Minibinder against the Caudoviricetes head-to-tail stopper

Target sequence: MLPSFADSTVLRVRPTWSRDARNNKVPDYGPAVPRVPLPGCHVEPGASLEVMGGVGDRFGGRDSVSIRWTVFAPPGVDVVATDAIELEDGVLYQVNGEPMRFKSPTGALSHVLFTLIDWK

Starting binder sequence: GESLREILERLRAADPDSPEFDRLAEEIARERPGLITPESRADLKELIGDHPDFDFLVSIFANPKLSPAEIRSMLRFFAEERRKEEEERRRQ

Here is the predicted structure of the unmutated complex.
């Protein structure tokens, strides 16, 4: 397990968008797309989620979605659901849904929480 | 029944080394299965006292978008940050 207090820098990959032959928007996360360092993150191993919480399969199938990593980031970090994250292992992960942004009244517990799943 | 906030208010007031604390933690475990483990109970003991952001902690426990695993990770993170602050204070 990674040390829970390692001060980690993760790399945000904000895709560029183009259109394919069928006029669908397609994101590009390739090597030409900038990797933006996000310092001050705390990265922990994730836990498996059962996809079938009622009806909504987030991925349209019966496969379990495994949360690979949980990331705690400083408040105000610029990460959105369509971003990808490259970790220190050099592996690119998908951001799993919209990051949750928490503000506590004193600021002591303020942070942004998001999870990472394997690249499709 | 007693709301999750009411349970947390009582937990906040209880001596963390008392049987009352453990009993209230078990009530939380019944309301939100998976939320209380030996590890998260220990983290909660460090956090729940006179925390200035108690109402925010209540909102985390009540948040339907957060899984028990996510809440446990948040408690661990908050407890570790609090320990770091205490260590810095001791060095002054």
């Amino acid at each position: 397990m990674l040390p829970s207090f390692a001060d980690s820098t993760v790399l945000r990959v904000r895709p560029t968008w183009s259109r394919d032959a069928r006029n669908n928007k397609v994101p590009d996360y390739g090597p030409a797309v900038p990797r933006v360092p996000l310092p001050g993150c705390h990265v922990e191993p994730g836990a498996s989620l059962e996809v079938m919480g009622g009806v909504g399969d987030r991925f349209g199938g019966r496969d379990s979605v495994s949360i690979r990593w949980t990331v705690f980031a400083p408040p105000g970090v610029d990460v959105v659901a369509t971003d990808a994250i490259e970790l220190e292992d050099g592996v690119l992960y998908q951001v799993n849904g919209e990051p949750m942004r928490f503000k506590s009244p004193t600021g002591a517990l303020s942070h942004v929480l998001f999870t990472l799943i394997d690249w499709k | 029944g007693e709301s999750l906030r009411e349970i947390l208010e009582r937990l906040r007031a209880a001596d963390p080394d008392s049987p009352e604390f453990d009993r209230l933690a078990e009530e939380i475990a019944r309301e939100r299965p998976g939320l209380i483990t030996p590890e998260s109970r220990a983290d909660l003991k460090e956090l729940i006292g006179d925390h200035p952001d108690f109402d925010f902690l209540v909102s985390i426990f009540a948040n339907p978008k957060l899984s028990p695993a996510e809440i446990r990770s948040m408690l661990r993170f908050f407890a570790e940050e609090r320990r770091k602050e205490e260590e810095e204070r001791r060095r002054q």

All structures and effects on binding described here are computed, not measured in a laboratory.

1. Flag on E70->M with E80->M: predicted affinity gain. Both mutations are in binder helix 5. Position 70 goes from grazing target T115 to packing against target L113, and position 80 moves from target F5 to H42. Flexible, nonpolar side chains plausibly suit the target's strand surface better than charged ones, though neither mutation can be credited alone. This variant becomes the incumbent, the design that the next mutation is made on and compared with.

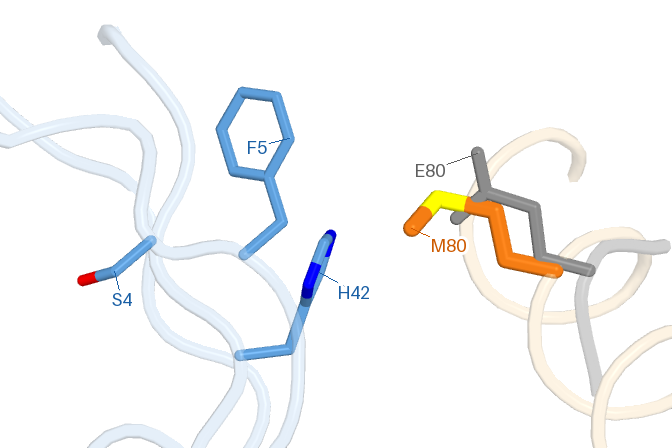
E80->M with target S4, F5 and H42; in the close-ups, the old side chain is gray, the new one orange and the target blue. Each close-up shows one of several predicted models, with close polar atoms joined by dashes; some don't hold up in repeat predictions, and the text doesn't count them.

2. Predicted affinity following P52->V, with the incumbent as reference, decreases. Valine touches target T106 as proline does, but its helix 4 neighbors lose contacts: binder H51 with target L109, and binder D53 with target S104 and P105. Proline's rigid backbone may help position them. P52 stays.

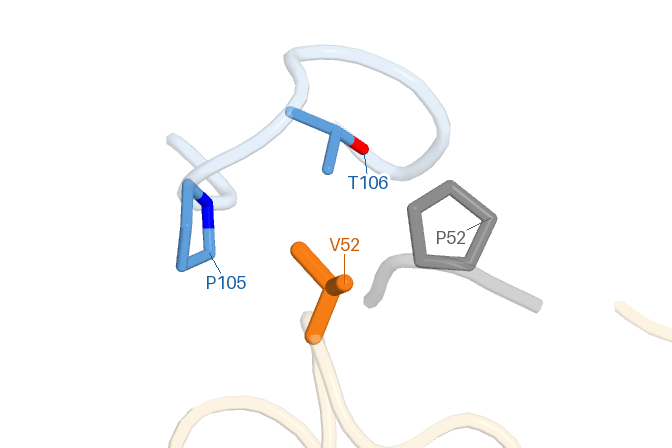
P52->V with target P105 and T106.

3. F77->N vs. the incumbent, in modelled binding: advantage to the incumbent. From helix 5, phenylalanine lies against target H42, F72 and H111. Asparagine instead hydrogen bonds to the backbone of target A108, and the binder docks differently. A small polar group seems a poor substitute on this patch of rings, and the mutation is dropped.

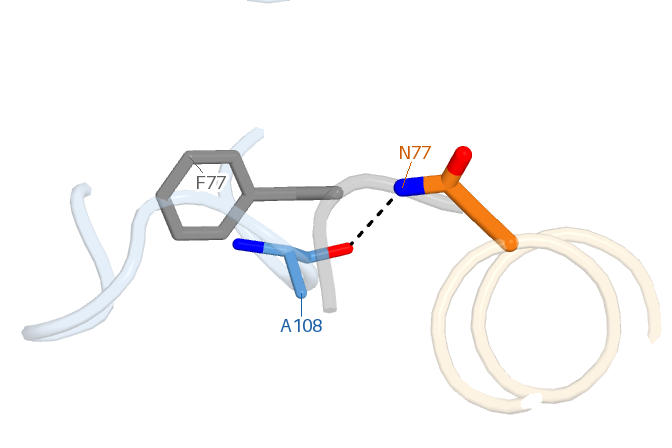
F77->N with target A108, the old binder superimposed on the new pose.

4. The short version for D53->E: better binding expected. Glutamate preserves aspartate's hydrogen bonds to target S104 and T106, including the T106 backbone, but packs less against S104 and P105. Binder F56 picks up target P105, while binder H51 and L57 leave target L109. The longer side chain may reach this loop with better geometry, though the contacts show no clear gain. E53 is carried forward.

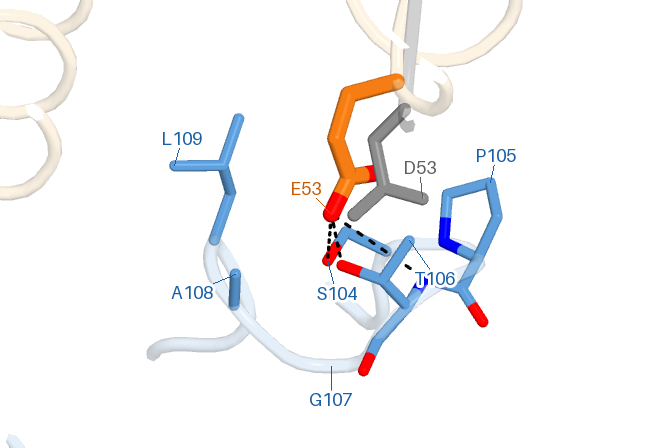
D53->E with the target loop from S104 to L109.

5. E53->K in the binder, when compared with the incumbent, produces much looser predicted binding. The variant has no reliable docked structure, so its contacts cannot be read. Glutamate can accept hydrogen bonds from the hydroxyls of target S104 and T106 and from the backbone, whereas lysine's amine only donates, a likely mismatch. E53 stays.

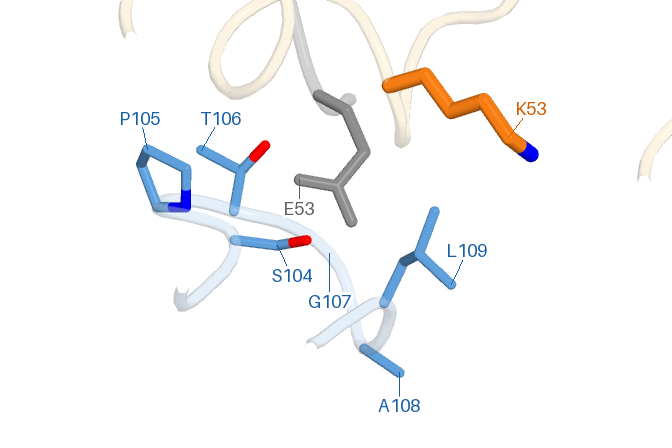
E53->K with target S104 through L109.

6. Flag on E53->L: large predicted affinity loss. Leucine retains packing with target L109 but cannot hydrogen bond to S104 or T106. Binder E81 gains target L109, while binder F56 loses it and binder F77 loses target H111. Nonpolar contact apparently cannot replace the polar hold on this loop. The variant is discarded.

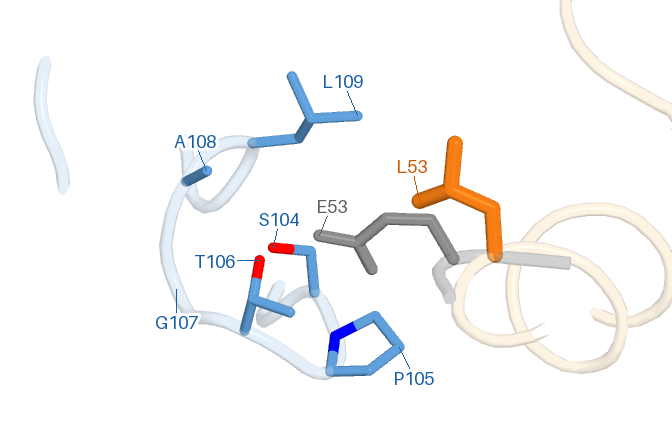
E53->L with the target loop spanning S104 to L109.

7. Computed affinity following S73->Y, relative to the incumbent, decreases sharply. The helix 5 serine sits against target F72, and with tyrosine there is no dependable pose. The ring may be too large for the space, though no trustworthy structure confirms this. S73 stays.

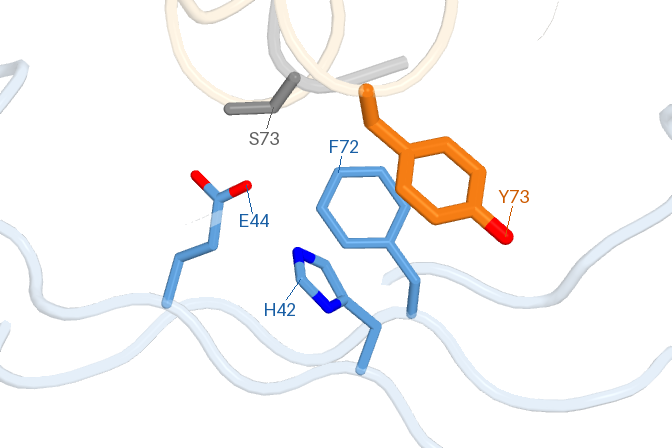
S73->Y with target H42, E44 and F72.

8. F77->L vs. the incumbent, in predicted binding: roughly a tie. Leucine still covers target H42 and F72. It gives up target H111, which binder M74 now touches, perhaps in compensation. A sizeable nonpolar side chain seems adequate here even without a ring. The incumbent keeps F77.

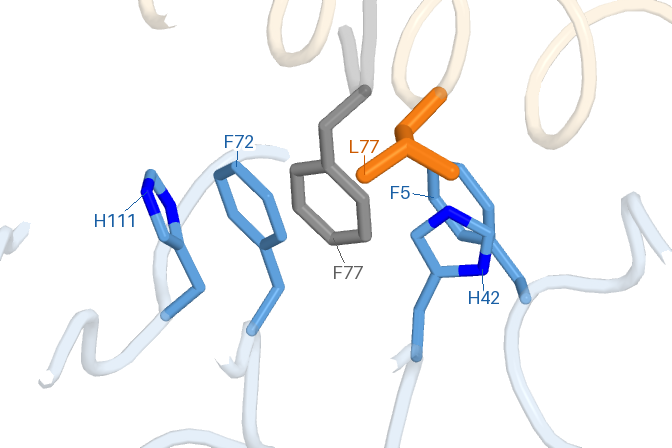
F77->L with target F5, H42, F72 and H111.

9. The short version for F77->Y: better binding predicted. Tyrosine packs against target H42, F72 and H111, just as phenylalanine does. Its hydroxyl might suit the polar histidines, but no new hydrogen bond appears, so the contacts leave the gain unexplained. Y77 is carried forward.

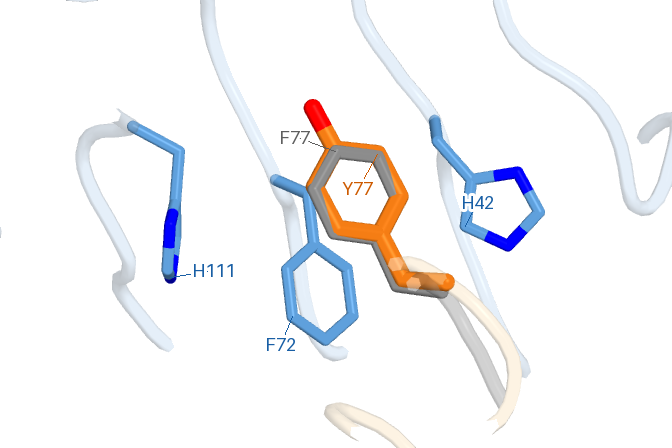
F77->Y with target H42, F72 and H111.

10. L66->Y, when compared with the incumbent, produces much looser modelled binding. From the binder loop before helix 5, leucine rests on target M100 and F102. Tyrosine reaches target F72, F102, H111 and L113 and hydrogen bonds to H111, and the binder shifts. New contacts form, including a hydrogen bond from binder S67 to target E44, but binder I60 loses target F102 and binder M74 loses target F102 and L113. The ring appears to displace packing worth more than what it adds. L66 stays.

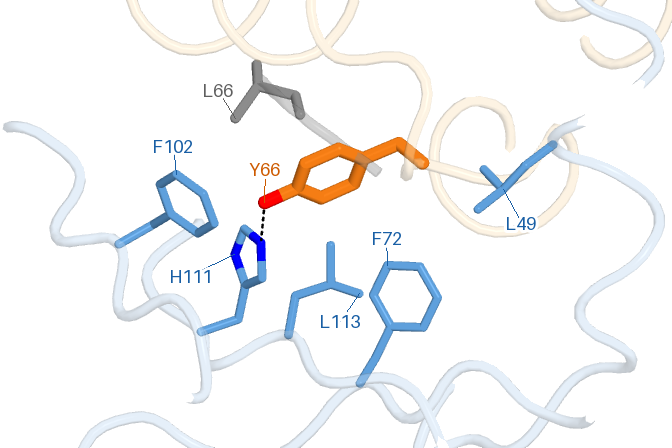
L66->Y with target L49, F72, F102, H111 and L113, the old binder superimposed on the new pose.

11. Flag on A69->K with Y77->W: large predicted affinity loss. In helix 5, alanine has no steady target contact, while lysine forms a salt bridge with target E44. Tryptophan keeps target F72 and H111 but loses H42. The larger ring may fit poorly, but the loss cannot be assigned to either mutation. Neither is kept.

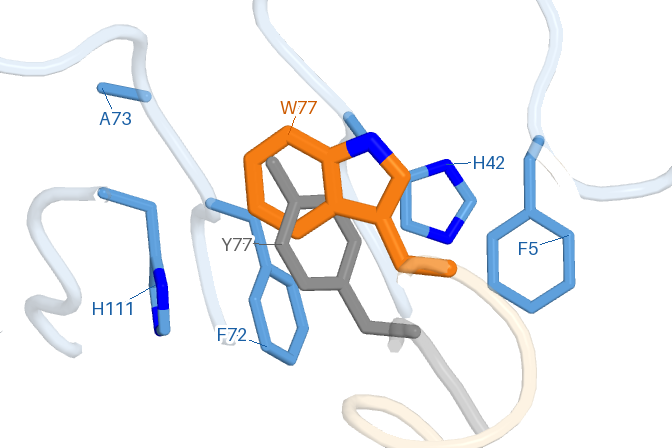
Y77->W with target F5, H42, F72, A73 and H111.

12. Expected affinity following E53->D with M74->K falls far below the incumbent's. No credible pose remains to show what replaces glutamate's hydrogen bonds to target S104 and T106, or methionine's packing on target F72, F102 and L113. Aspartate at 53 is compatible with docking in the starting design, so a charge placed in the hydrophobic patch at 74 is the likelier cause, although it is not tested alone. Both mutations are dropped.

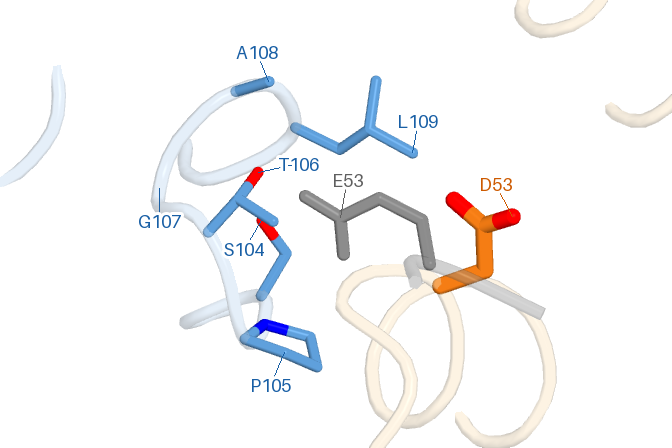
E53->D with target S104 through L109, the variant superimposed on the earlier design's pose.

13. E53->H vs. the incumbent, in computed binding: advantage to the incumbent. Histidine still hydrogen bonds to target S104 and T106 and packs along the loop, but loses the bond to the T106 backbone. Binder M70 also leaves target L113. Retaining some of the hydrogen bonding may be why histidine costs less than leucine or lysine. E53 stays.

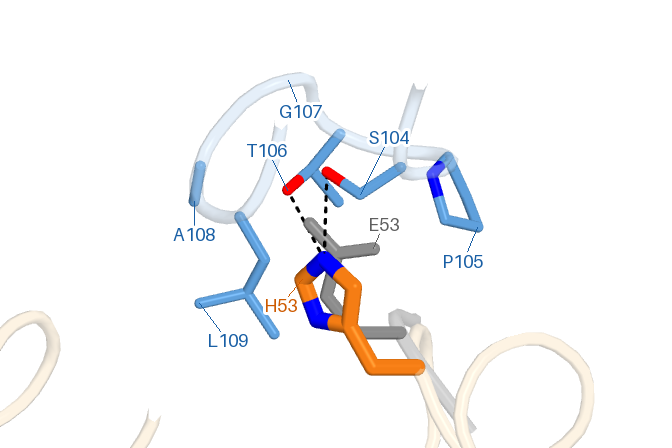
E53->H with target loop residues S104 to L109.

14. The short version for E81->L: better binding expected. This helix 5 position is peripheral: glutamate only brushes target A6, and leucine only brushes target A108 and L109. Elsewhere, binder M70 gains packing on target T70, and binder R76 forms a salt bridge with target E44. The benefit may be indirect, through a better seating of the helix. L81 is carried forward.

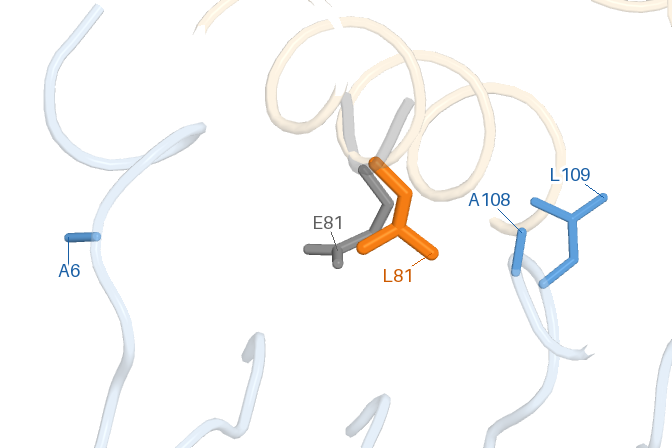
E81->L with target A6, A108 and L109.

15. Y77->R, when compared with the incumbent, produces much looser predicted binding. Arginine forms a salt bridge with target D7 and still touches target H42 and F72, but not H111. Along the helix, binder M70 loses target T70, binder R76 loses target E44, and binder M80 loses target H42. Since leucine gives up H111 at no clear cost, the charge and the disturbed neighbors are the more probable causes. Y77 stays.

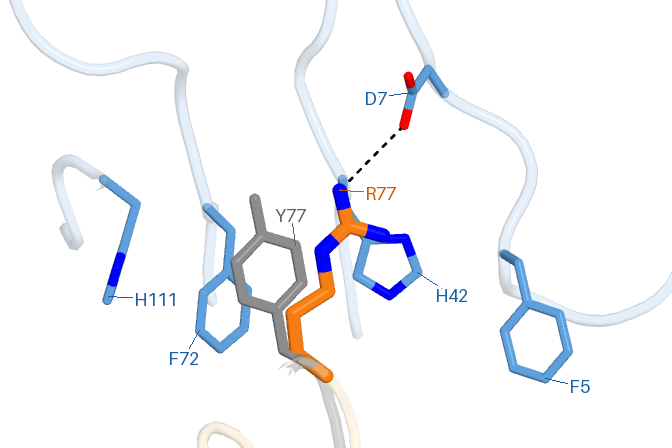
Y77->R with target F5, D7, H42, F72 and H111.

16. Flag on F56->W: large predicted affinity loss. In helix 4, both rings pack against target F102, K103, S104, P105 and L109. With tryptophan, binder H51 and L57 regain target L109 and binder S73 meets target F72, while binder P52, K65 and M70 lose target T106, M100 and T70, respectively. The extra bulk may unsettle the fit, but these exchanges do not explain so large a loss. F56 stays.

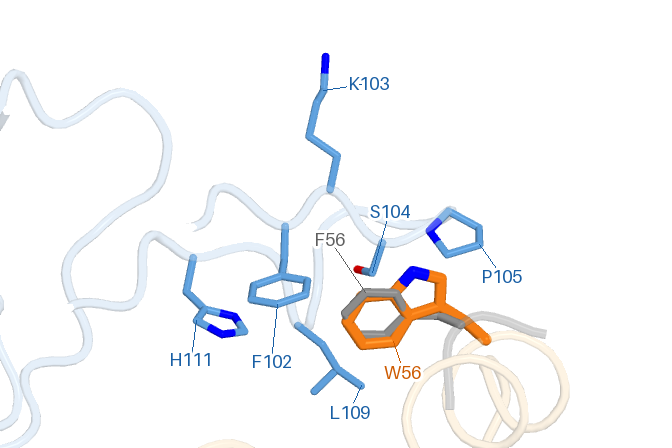
F56->W with target F102, K103, S104, P105, L109 and H111.

17. Modelled affinity following R76->G, with the incumbent as reference, is about maintained. Glycine removes the salt bridge from helix 5 to target E44 and makes no steady contact of its own. The bridge seems to contribute little, so it probably does not account for the gain in variant 14. The incumbent keeps R76.

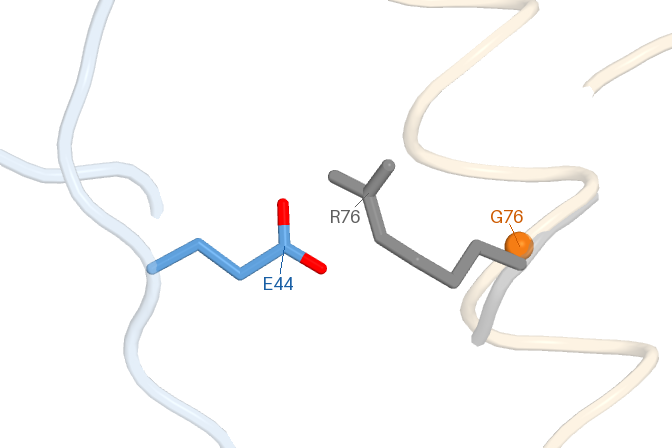
R76->G with target E44.

The best design overall is variant 14, which carries D53->E, E70->M, F77->Y, E80->M and E81->L. It is predicted to bind far better than the starting design, and its interface is modelled with confidence.

Final binder sequence: GESLREILERLRAADPDSPEFDRLAEEIARERPGLITPESRADLKELIGDHPEFDFLVSIFANPKLSPAMIRSMLRYFAMLRRKEEEERRRQ

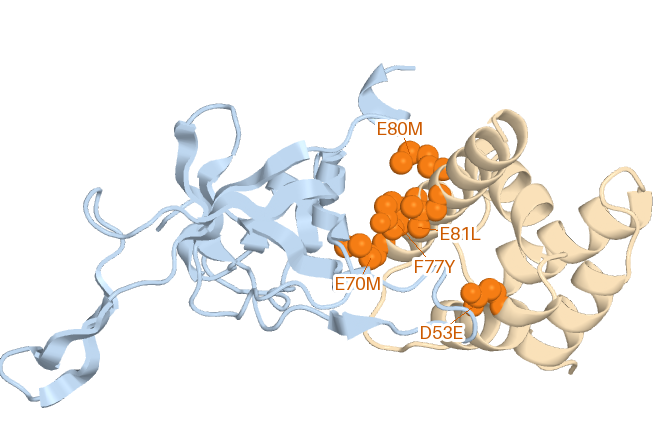
The whole final complex, with the target in pale blue, the binder in pale orange and the side chains that differ from the start as orange spheres.

The predictions favor a binder that combines a polar hold on the target's S104 to L109 loop with mostly nonpolar cover of the adjoining strands. At the loop, binder position 53 does best with a carboxylate, glutamate over aspartate, hydrogen bonding to target S104 and T106. Proline at 52 and phenylalanine at 56 are preferred beside it.

On the strands, the favored binder has M74 against target F72, F102 and L113, supported by binder I60 on target F102, binder L66 on target M100 and binder F78 on target L109 and H111. Binder position 77 wants a medium-sized, largely nonpolar side chain over target H42, F72 and H111: tyrosine does best, with phenylalanine and leucine about level behind it. Methionines at 70 and 80, tested only together, and leucine at 81 are also favored over glutamates.

The predictions argue against larger rings at binder positions 56, 66 and 73, against lysine, leucine or histidine at 53, and against asparagine or arginine at 77. Lysine at 69 or 74 and tryptophan at 77 fare badly only in paired mutations, so their separate effects are uncertain. Salt bridges to target E44 or D7 show no clear predicted benefit, and are not worth pursuing at the expense of the loop hydrogen bonds or the nonpolar packing.